Designing a nanobody against the SufBD family protein PH0883

The nanobody covers a largely helical patch near the C-terminus of its target, the iron-sulfur cluster assembly SufBD family protein PH0883. Methionines and alanines form a greasy surface there, flanked by charged side chains and neighboring loops. Nothing here is measured: all structures and outcomes are computed predictions.

Target: MLLNGEDGSMTIKINHVKEYEALVEIYKKEGLDTSLFGNRIAAIIISGDKIIGLNSVPGVKIRGEEVENGVKADIEIADNVKLPFPIHLCTGYLRSEGYQKVIFNIKIGKNSIVKFTSHCIFPYAKDFSHEALTSIKVGENSWVSYEDEHIHGEGVRMISKTEIELNKNARYTGKFSLTKHRAKELKLEMIANLGERSVLELESKVKAVKDDSVEVREVAYLKGAYSRANLKSTVIAFDEARANVVNEAYGFGDYAKGHVECHEIVKGNADVQTVPLLRVKNDKAELTHEASIGRINEAQLMQLMAKGLTDEEATELIIRGLLGEY

Starting nanobody: EVQLVESGGGLVQPGGSLTLSCAASGFTFSSYALGWYRQAPGKKRELVAGITSGGTTVYMDSVKGRFTISRDNAKNSVYLQMNSLRAEDTAVYYCAAKLFYRGSWDYWGQGTLVTVSS

The two are predicted to dock like this:
């Protein structure tokens, strides 16, 4: 029985209690925030092709539709909404094999401040394909943050495409992270269109190991006057992994300002390619880029190991140093 | 097929010297980093000395100035010269080899016992 929580209560289908509890336990095991399952959190909780939890709160309407091999969800935030808690998007798949497609259509009204916390939870996947299509339209003067952290098994093939539209004075901050679990095959594409005085900040961090194959493409079209974008990609690649990162910025608006930043950390035979593509289409626009490539030094690694660190601990310490993370 | 064989362990008096050798076969020796680990009863295995594929040496603090690691790529061998031995150096000593970029040591020897006692 699916219960709709129009009064802000979390709804759990009786036929899905086992899957819901399994997702909560995975969050606990992985150190994710279990308060996201609380009664005051607007949320959609997906397992496979089923909606196992759905909660709306004042100012936020979430509608979900179960479709072949997945879920389509429409998320609407009204004008003048300032939420004290994040909106929770949980996409689970608890079987070892299969295919899942998820479509999110997100529309934020004017003068609103909201945060999304998104998790894809595929811990047992051995031969699993996941396709995600996300559309985000941010109304005038609104400020959105979107944090996405993934938990994957050893055999995930993921394609994720996100389109972002920023209206006048809108601000969007997006973070994607897949560093603690296997990437295997990952293709990310994010395309943003920036209106007048809008601000985009995107950060992606991916770790590739073994024979992983990673493709990341982040694109900012700075169409409006005084629009600003900062695209930051970090790739950590070990073993024989391959990664290709393309960060694109197009300066159309008067006084548009874009910055593209790529950081690579390589250990071993991994092959990482990062390509900034910057096109200034307006004499008053300014686009810049920064790139760094760090290779883990063999002697430095062994010195730390001789001080009692494991290879993994020494490697982590060096990576934090190269990224400026303490 | 791959072998790391330690030799040279034994009983020695405090202040004495000992040379450990490790003969390698079954892999391209010159491409590997080599290390000497030791494990005393009730203690964790610890890296005593390491030498990179390029010949750079590292040492744990307590053995600096007393121990010297070296390698001979023509003989596929790595050595540990241990001088000014102390009772706390008593342990089983293991030879290990790894390609630098792997997260664990690829190959280990079976160990050779060093006892420092009167």
């Amino acid at each position: 029985m699916l219960l709709n929580g129009e009064d802000g209560s979390m709804t759990i289908k009786i036929n899905h209690v086992k899957e819901y509890e399994a997702l909560v336990e995975i969050y606990k095991k992985e150190g994710l925030d279990t308060s996201l399952f609380g009664n005051r959190i607007a949320a959609i909780i997906i397992s496979g092709d089923k909606i196992i939890g759905l909660n709306s709160v004042p100012g936020v309407k979430i509608r979900g539709e179960e479709v072949e091999n997945g879920v389509k969800a429409d998320i609407e935030i009204a004008d003048n909404v300032k939420l004290p808690f994040p909106i929770h998007l949980c996409t689970g798949y608890l079987r070892s094999e299969g295919y899942q497609k998820v479509i999110f259509n997100i529309k934020i009204g004017k003068n609103s401040i909201v945060k999304f916390t998104s998790h894809c939870i595929f811990p047992y996947a051995k031969d699993f394909s996941h396709e995600a299509l996300t559309s985000i339209k941010v109304g005038e003067n609104s400020w959105v943050s979107y944090e996405d952290e993934h938990i994957h098994g050893e055999g995930v093939r993921m394609i994720s495409k996100t389109e972002i539209e920023l209206n006048k004075n809108a601000r969007y901050t997006g973070k994607f992270s897949l560093t603690k679990h296997r990437a295997k095959e990952l293709k990310l594409e994010m395309i943003a269109n920036l209106g007048e005085r809008s601000v985009l900040e995107l950060e992606s961090k991916v770790k590739a190991v073994k024979d992983d194959s990673v493709e990341v493409r982040e694109v900012a079209y700075l169409k409006g006057a005084y629009s600003r974008a900062n695209l930051k990609s970090t790739v950590i690649a070990f073993d024989e992994a391959r990664a290709n990162v393309v960060n694109e910025a197009y300066g159309f608006g008067d006084y548009a300002k874009g910055h593209v930043e790529c950081h690579e950390i390589v250990k071993g035979n991994a092959d990482v390619q990062t390509v900034p593509l910057l096109r200034v289409k307006n004499d008053k626009a300014e686009l810049t880029h920064e790139a760094s490539i760090g290779r883990i030094n063999e002697a430095q690694l062994m010195q730390l190991m001789a001080k009692g660190l494991t290879d993994e601990e020494a490697t982590e310490l060096i990576i934090r140093g190269l990224l400026g993370e303490y | 097929e791959v072998q790391l064989v330690e030799s040279g362990g034994g009983l020695v008096q405090p202040g004495g010297s000992l040379t450990l050798s490790c003969a390698a076969s079954g892999f391209t020796f010159s491409s590997y980093a080599l290390g000497w680990y030791r494990q005393a009863p009730g203690k964790k295995r610890e890296l005593v000395a390491g030498i990179t594929s390029g010949g750079t040496t590292v040492y744990m603090d307590s053995v600096k100035g007393r121990f010297t690691i070296s390698r001979d790529n023509a003989k596929n061998s790595v050595y540990l010269q241990m001088n000014s031995l102390r009772a706390e150096d008593t342990a089983v000593y293991y030879c290990a080899a790894k390609l630098f970029y792997r997260g664990s040591w690829d190959y280990w020897g079976q160990g050779t016992l060093v006892t420092v006692s009167s």

Numbering runs sequentially along each chain, not by an antibody scheme. The binder's CDR1 and CDR2 loops face the target helix around Glu298 and Met302, while CDR3 reaches from target Lys267 to Asp311. Each variant is built on and compared with the best so far, called the working design.

Is V58I+Y59M predicted to improve on the starting design for binding the target?

Result: No, it is a step backward. In the starting CDR2, Val58 rests against target Met302 and Gln303, and Tyr59 grazes target Ala306. The variant cannot be placed reliably on the target, so its contacts offer no explanation.

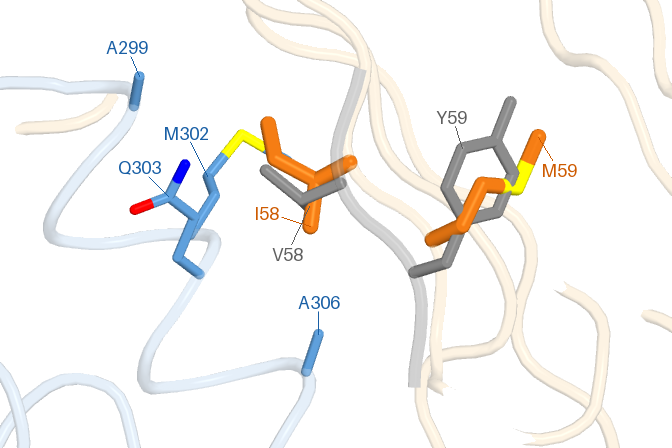
V58I+Y59M, with old side chains in gray, new ones in orange, and target Ala299, Met302, Gln303 and Ala306 in blue. Each close-up shows one of several predicted models, with close polar atoms joined by dashes; some don't hold up in repeat predictions, and the text doesn't count them.

Where does T56R+F100W stand against the working design in predicted binding?

Result: Ahead, and both mutations carry forward. In CDR2, Arg56 touches target Ala299 just as threonine does. In CDR3, Phe100 lies against target Glu298, whereas Trp100 also reaches Lys267, Gly268, Ile296 and Leu301. Binder Tyr59 and Tyr101 gain backbone hydrogen bonds to target Gln303 and Lys267, respectively. The broader ring plausibly helps, though neither mutation is tested alone.

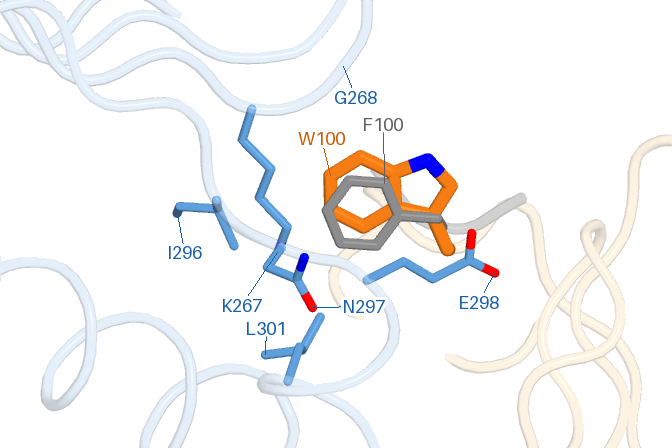
F100W beside target Lys267, Gly268, Ile296, Glu298 and Leu301.

Does G50L+R102Y+G103R weaken predicted binding?

Result: Yes, greatly. Beforehand, Gly50 in CDR2 just brushes target Met302, and Arg102 and Gly103 in CDR3 skim target Asp311. The variant has no dependable binding geometry. Replacing two glycines with large side chains may crowd the interface or strain the loops.

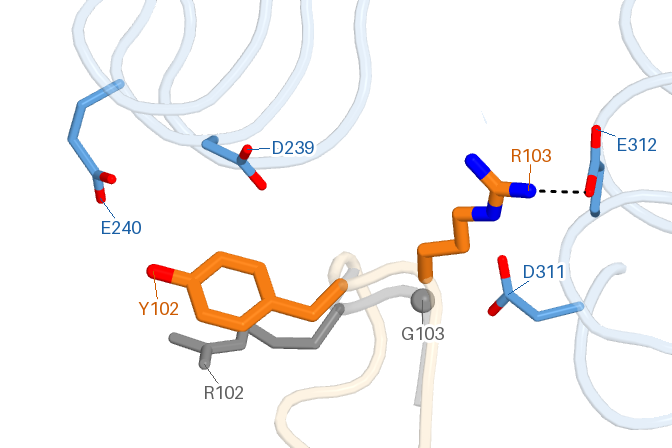
R102Y+G103R near target Asp239, Glu240, Asp311 and Glu312.

Is G50W+I51Y+Y59R expected to be an improvement for binding?

Result: No, it is a large step backward. In the working CDR2, Gly50 and Ile51 lightly touch target Met302, and Tyr59 has its backbone hydrogen bond to target Gln303. The variant's placement is uncertain. There may be too little room for two new aromatic rings.

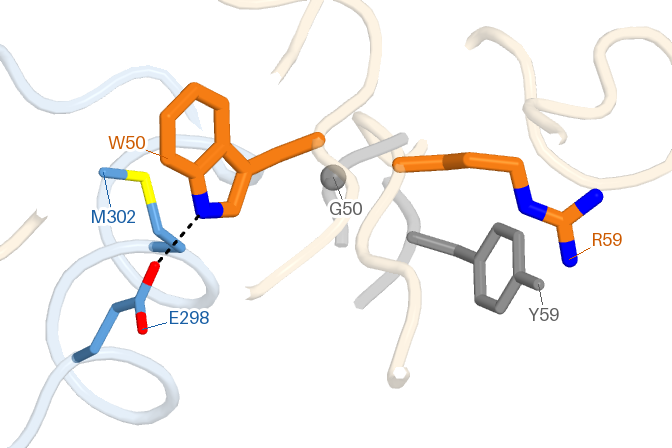
G50W+Y59R with target Glu298 and Met302.

Where does the prediction place R56T+K64E+G103P+S104G relative to the working design?

Result: Ahead, and all four mutations are kept. In CDR3, Pro103 meets target Glu312, where glycine only skims Asp311, and Gly104 makes a backbone hydrogen bond to Asp311 that serine lacks. Proline and glycine may favor a useful turn. The restored binder Thr56 still touches target Ala299, while framework position 64 has no lasting contact either way. Binder Asp61 gains a salt bridge to target Lys307, although the Tyr59 bond is lost. No single mutation can take the credit.

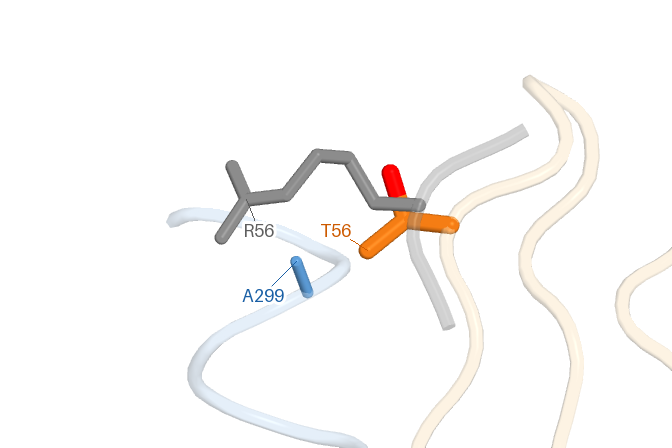
R56T next to target Ala299.

Does E64K+Y101F make the nanobody a weaker binder in the model?

Result: Yes, weaker. Framework position 64 again has no steady partner. In CDR3, Phe101 stays against target Lys267 and Gly268 but lacks the backbone hydrogen bond between Tyr101 and Lys267. That loss is a plausible cause, though the charge reversal at 64 could also matter.

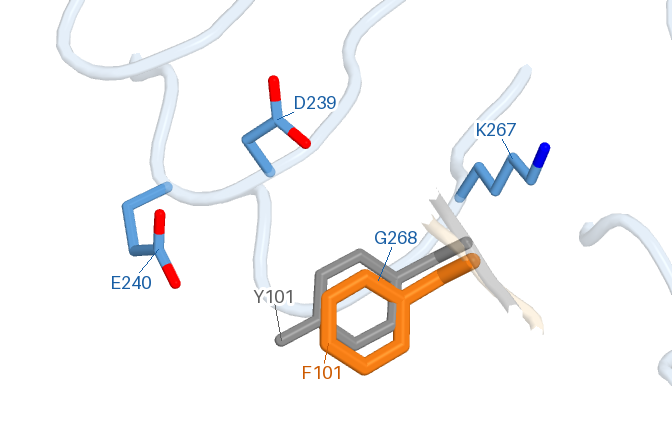
Y101F among target Asp239, Glu240, Lys267 and Gly268.

Does A33S+S53R improve on the working design's computed binding?

Result: No, it is on par and is not adopted. In CDR2, Arg53 keeps a backbone hydrogen bond to target Glu298 and replaces serine's other hydrogen bond with packing and a salt bridge. In CDR1, Ser33 gains a hydrogen bond to Glu298 but gives up alanine's contact with target Met302. Gains and losses may cancel.

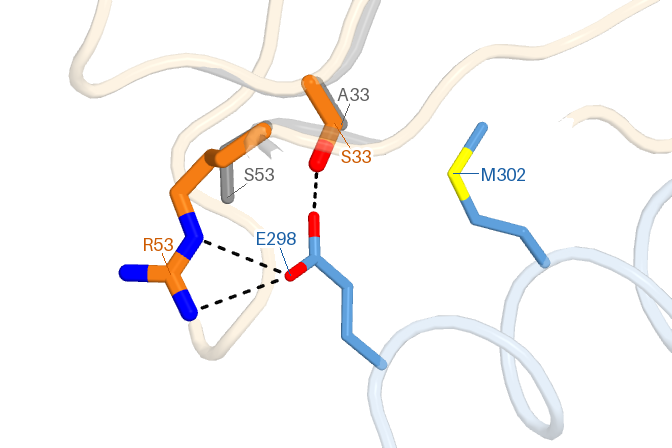
A33S+S53R beside target Glu298 and Met302.

How does S31K+A33T+S53R compare with the working design in modelled binding?

Result: Slightly ahead, so all three mutations carry forward. Binder Arg53 again pairs with the negative charge of target Glu298. Binder Thr33 hydrogen-bonds to that glutamate while retaining alanine's contact with target Met302, perhaps through its methyl group. Lys31 in CDR1, like the serine it replaces, has no stable contact, but its charge may contribute.

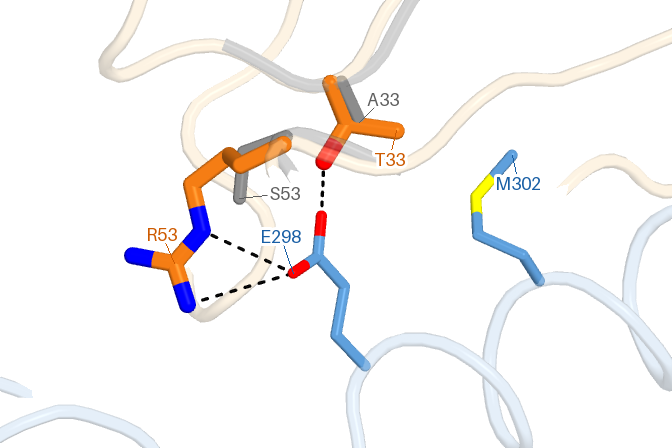
A33T+S53R beside target Glu298 and Met302.

Is G104N predicted to weaken binding?

Result: No, predicted binding is about the same, and glycine stays. Asn104 in CDR3 loses the backbone hydrogen bond to target Asp311, while binder Pro103 settles against that aspartate. The bond appears dispensable, or the new contact compensates.

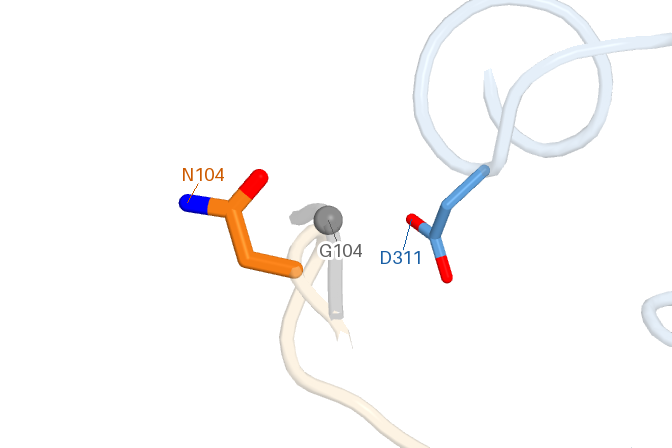
G104N near target Asp311.

Is T33A an improvement in predicted binding?

Result: No, it is a slight step backward. Binder Ala33 still touches target Met302 but has no hydroxyl to offer target Glu298. Because this CDR1 mutation comes alone, it suggests a modest benefit from threonine's hydrogen bond.

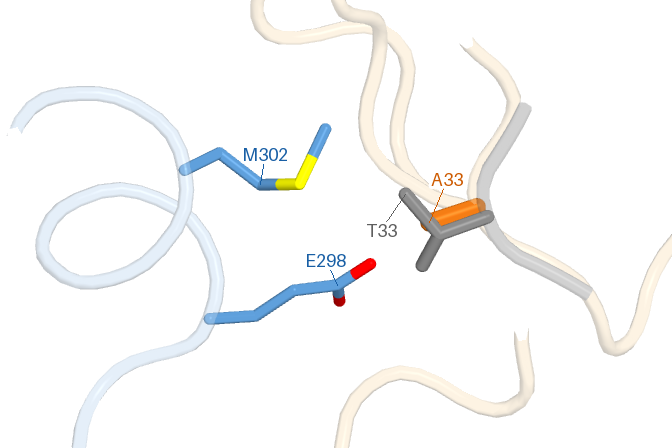
T33A with target Glu298 and Met302.

Where does R53N+Y101W stand in expected binding?

Result: Behind the working design. Short, neutral Asn53 hardly reaches target Glu298, losing arginine's salt bridge and backbone hydrogen bond. Its CDR2 neighbors Thr52 and Thr56 also lose contact with target Ala299. Binder Trp101 preserves tyrosine's contacts with target Asp239, Lys267 and Gly268, so position 53 is the likelier cause, though it is not isolated.

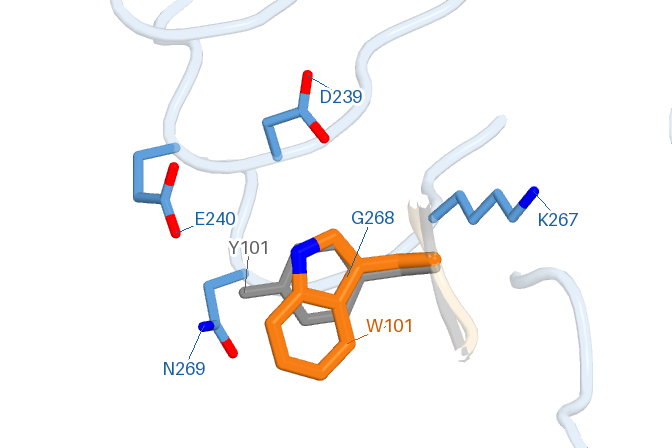
Y101W among target Asp239, Glu240, Lys267, Gly268 and Asn269.

Does W100Y+W105M make for a weaker binder in the prediction?

Result: Yes, weaker. Binder Tyr100 keeps target Glu298 but loses Lys267 and Ile296. Binder Met105 only grazes target Met305, whereas Trp105 covers both Met302 and Met305. Both CDR3 side chains shrink, probably burying less of the target's surface.

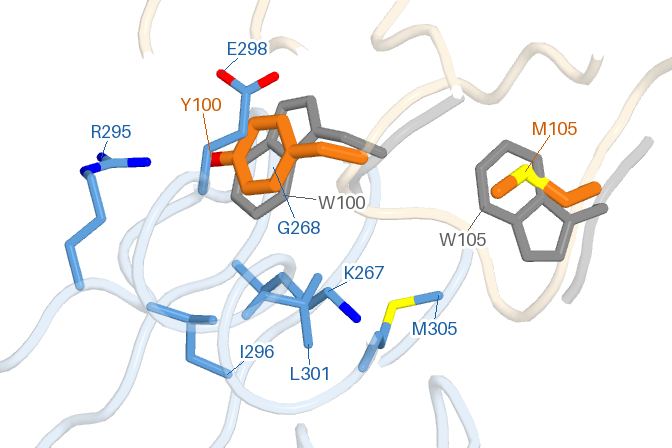
W100Y+W105M with target Lys267, Ile296, Glu298, Leu301 and Met305.

Is T56Y+G104N modelled as an improvement over the working design?

Result: Yes, a slight one, and both mutations are kept. In CDR2, Tyr56 retains threonine's contact with target Ala299 and extends to Gln303, adding packing and a hydrogen bond. Binder Asn104 again loses the bond to target Asp311, and binder Leu47 and Thr52 lose contact with target Ala306 and Ala299, respectively. Since G104N alone is neutral, tyrosine probably supplies the small gain.

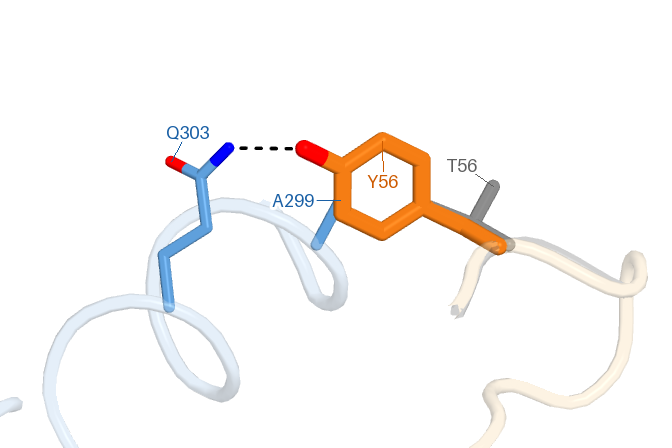
T56Y beside target Ala299 and Gln303.

Where does W100N+R102N fall in computed binding?

Result: Far behind the working design. In that design's CDR3, Trp100 spans target Lys267, Gly268, Ile296, Glu298 and Leu301, while Arg102 skims acidic target residues Asp239, Glu240 and Asp311. No trustworthy arrangement emerges for the variant. Losing the large ring is a likely cost, and losing the positive charge may add to it.

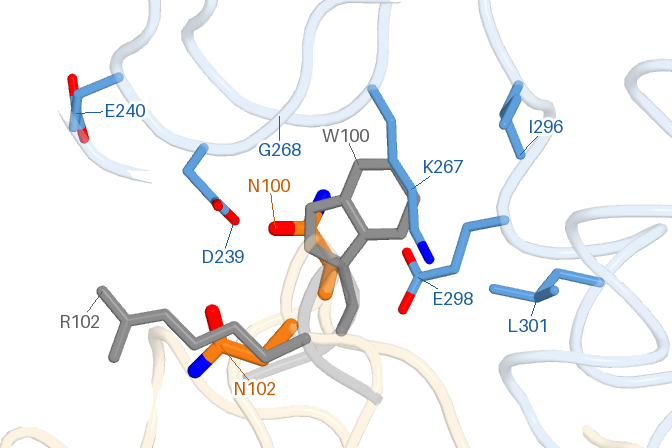
W100N+R102N near target Asp239, Glu240, Lys267, Ile296 and Glu298.

Is G50W+Y56H expected to weaken binding?

Result: Yes, by a large margin. These CDR2 mutations replace Gly50, close to target Met302, and Tyr56, bonded to target Gln303. The variant's position on the target is unresolved. Every variant that enlarges binder position 50 fares far worse, suggesting a tight space, although each carries other mutations too.

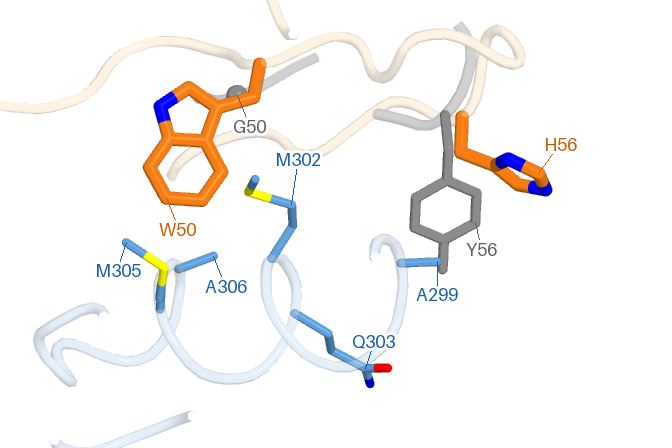
G50W+Y56H with target Ala299, Met302, Gln303, Met305 and Ala306.

Does T33S+Y56T+L99V improve predicted binding?

Result: Yes, slightly, and it becomes the working design. Like threonine, binder Ser33 here bonds to target Glu298 and touches Met302. Binder Thr56 keeps target Ala299 but gives up Gln303, and CDR3 position 99 has no steady contact before or after. Binder Leu47 and Thr52 recover their lost contacts, binder Lys98 meets target Met305, and binder Trp105 leaves target Met302. The fit may shift subtly, but the contacts single out no cause.

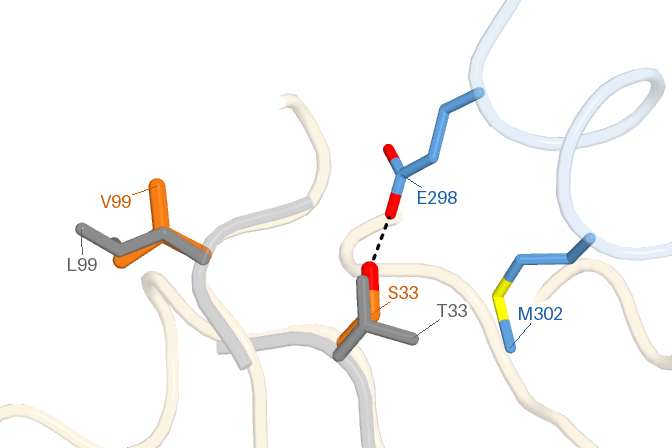
T33S+L99V with target Glu298 and Met302.

Where does W100I stand relative to the working design in modelled binding?

Result: Far behind. Ile100 in CDR3 retains target Glu298 and Leu301 but loses Lys267, Gly268 and Ile296. Binder Arg53 also loses its packing and backbone hydrogen bond with Glu298, and contacts regained by binder Tyr59 and Trp105 evidently do not compensate. This lone mutation suggests that a hydrophobic side chain is not enough without tryptophan's broad, flat ring.

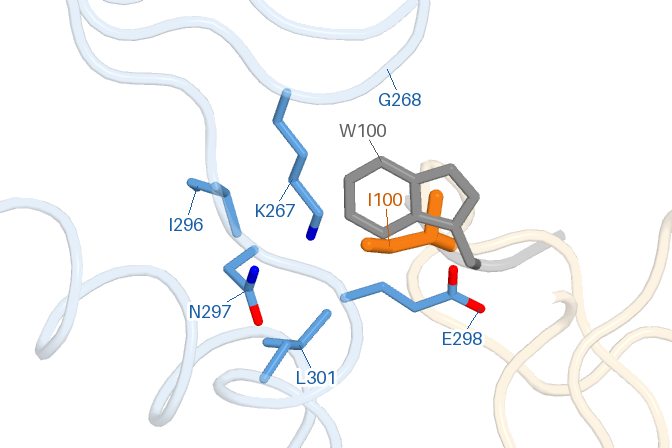
W100I beside target Lys267, Gly268, Ile296, Glu298 and Leu301.

The best design overall carries S31K+A33S+S53R+K64E+L99V+F100W+G103P+S104N relative to the start. It is predicted to bind far better than the starting nanobody, with moderate confidence in the modelled interface.

Final nanobody: EVQLVESGGGLVQPGGSLTLSCAASGFTFSKYSLGWYRQAPGKKRELVAGITRGGTTVYMDSVEGRFTISRDNAKNSVYLQMNSLRAEDTAVYYCAAKVWYRPNWDYWGQGTLVTVSS

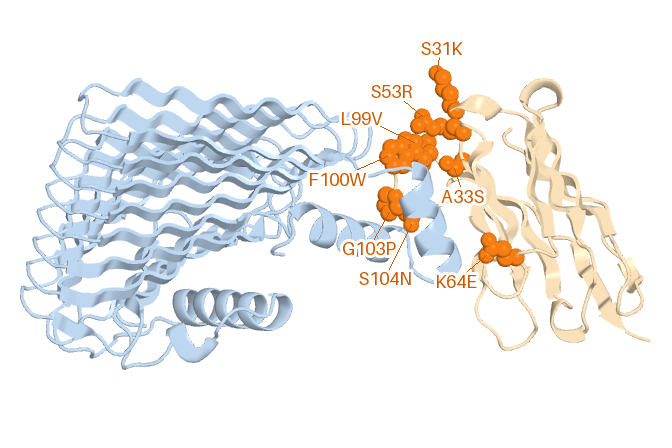
The final complex, with the target in pale blue, the binder in pale orange and side chains that differ from the start as orange spheres.

Against this target, the predictions most clearly favor tryptophan at binder position 100, bridging the target's Lys267 loop and the helix at Glu298. Beside it they favor Tyr101, which combines aromatic packing with hydrogen bonds to target Lys267 and Glu240. Target Glu298 appears best served by a small hydroxyl-bearing residue at binder position 33 and arginine at 53, though the gains there are slight.

Along the target's greasy helix face, the favored designs keep binder Leu47, Val58 and Trp105, with threonine or tyrosine workable at 56. At the charged edge, binder Asp61 and Lys98 pair with target Lys307 and Asp311, and binder Pro103 rests against target Asp311 and Glu312. Binder position 104 accepts glycine or asparagine. The predictions argue against a smaller side chain at 100 and, on the less direct evidence of combined mutations, against bulk at 50, asparagine at 53, phenylalanine at 101 and methionine at 105.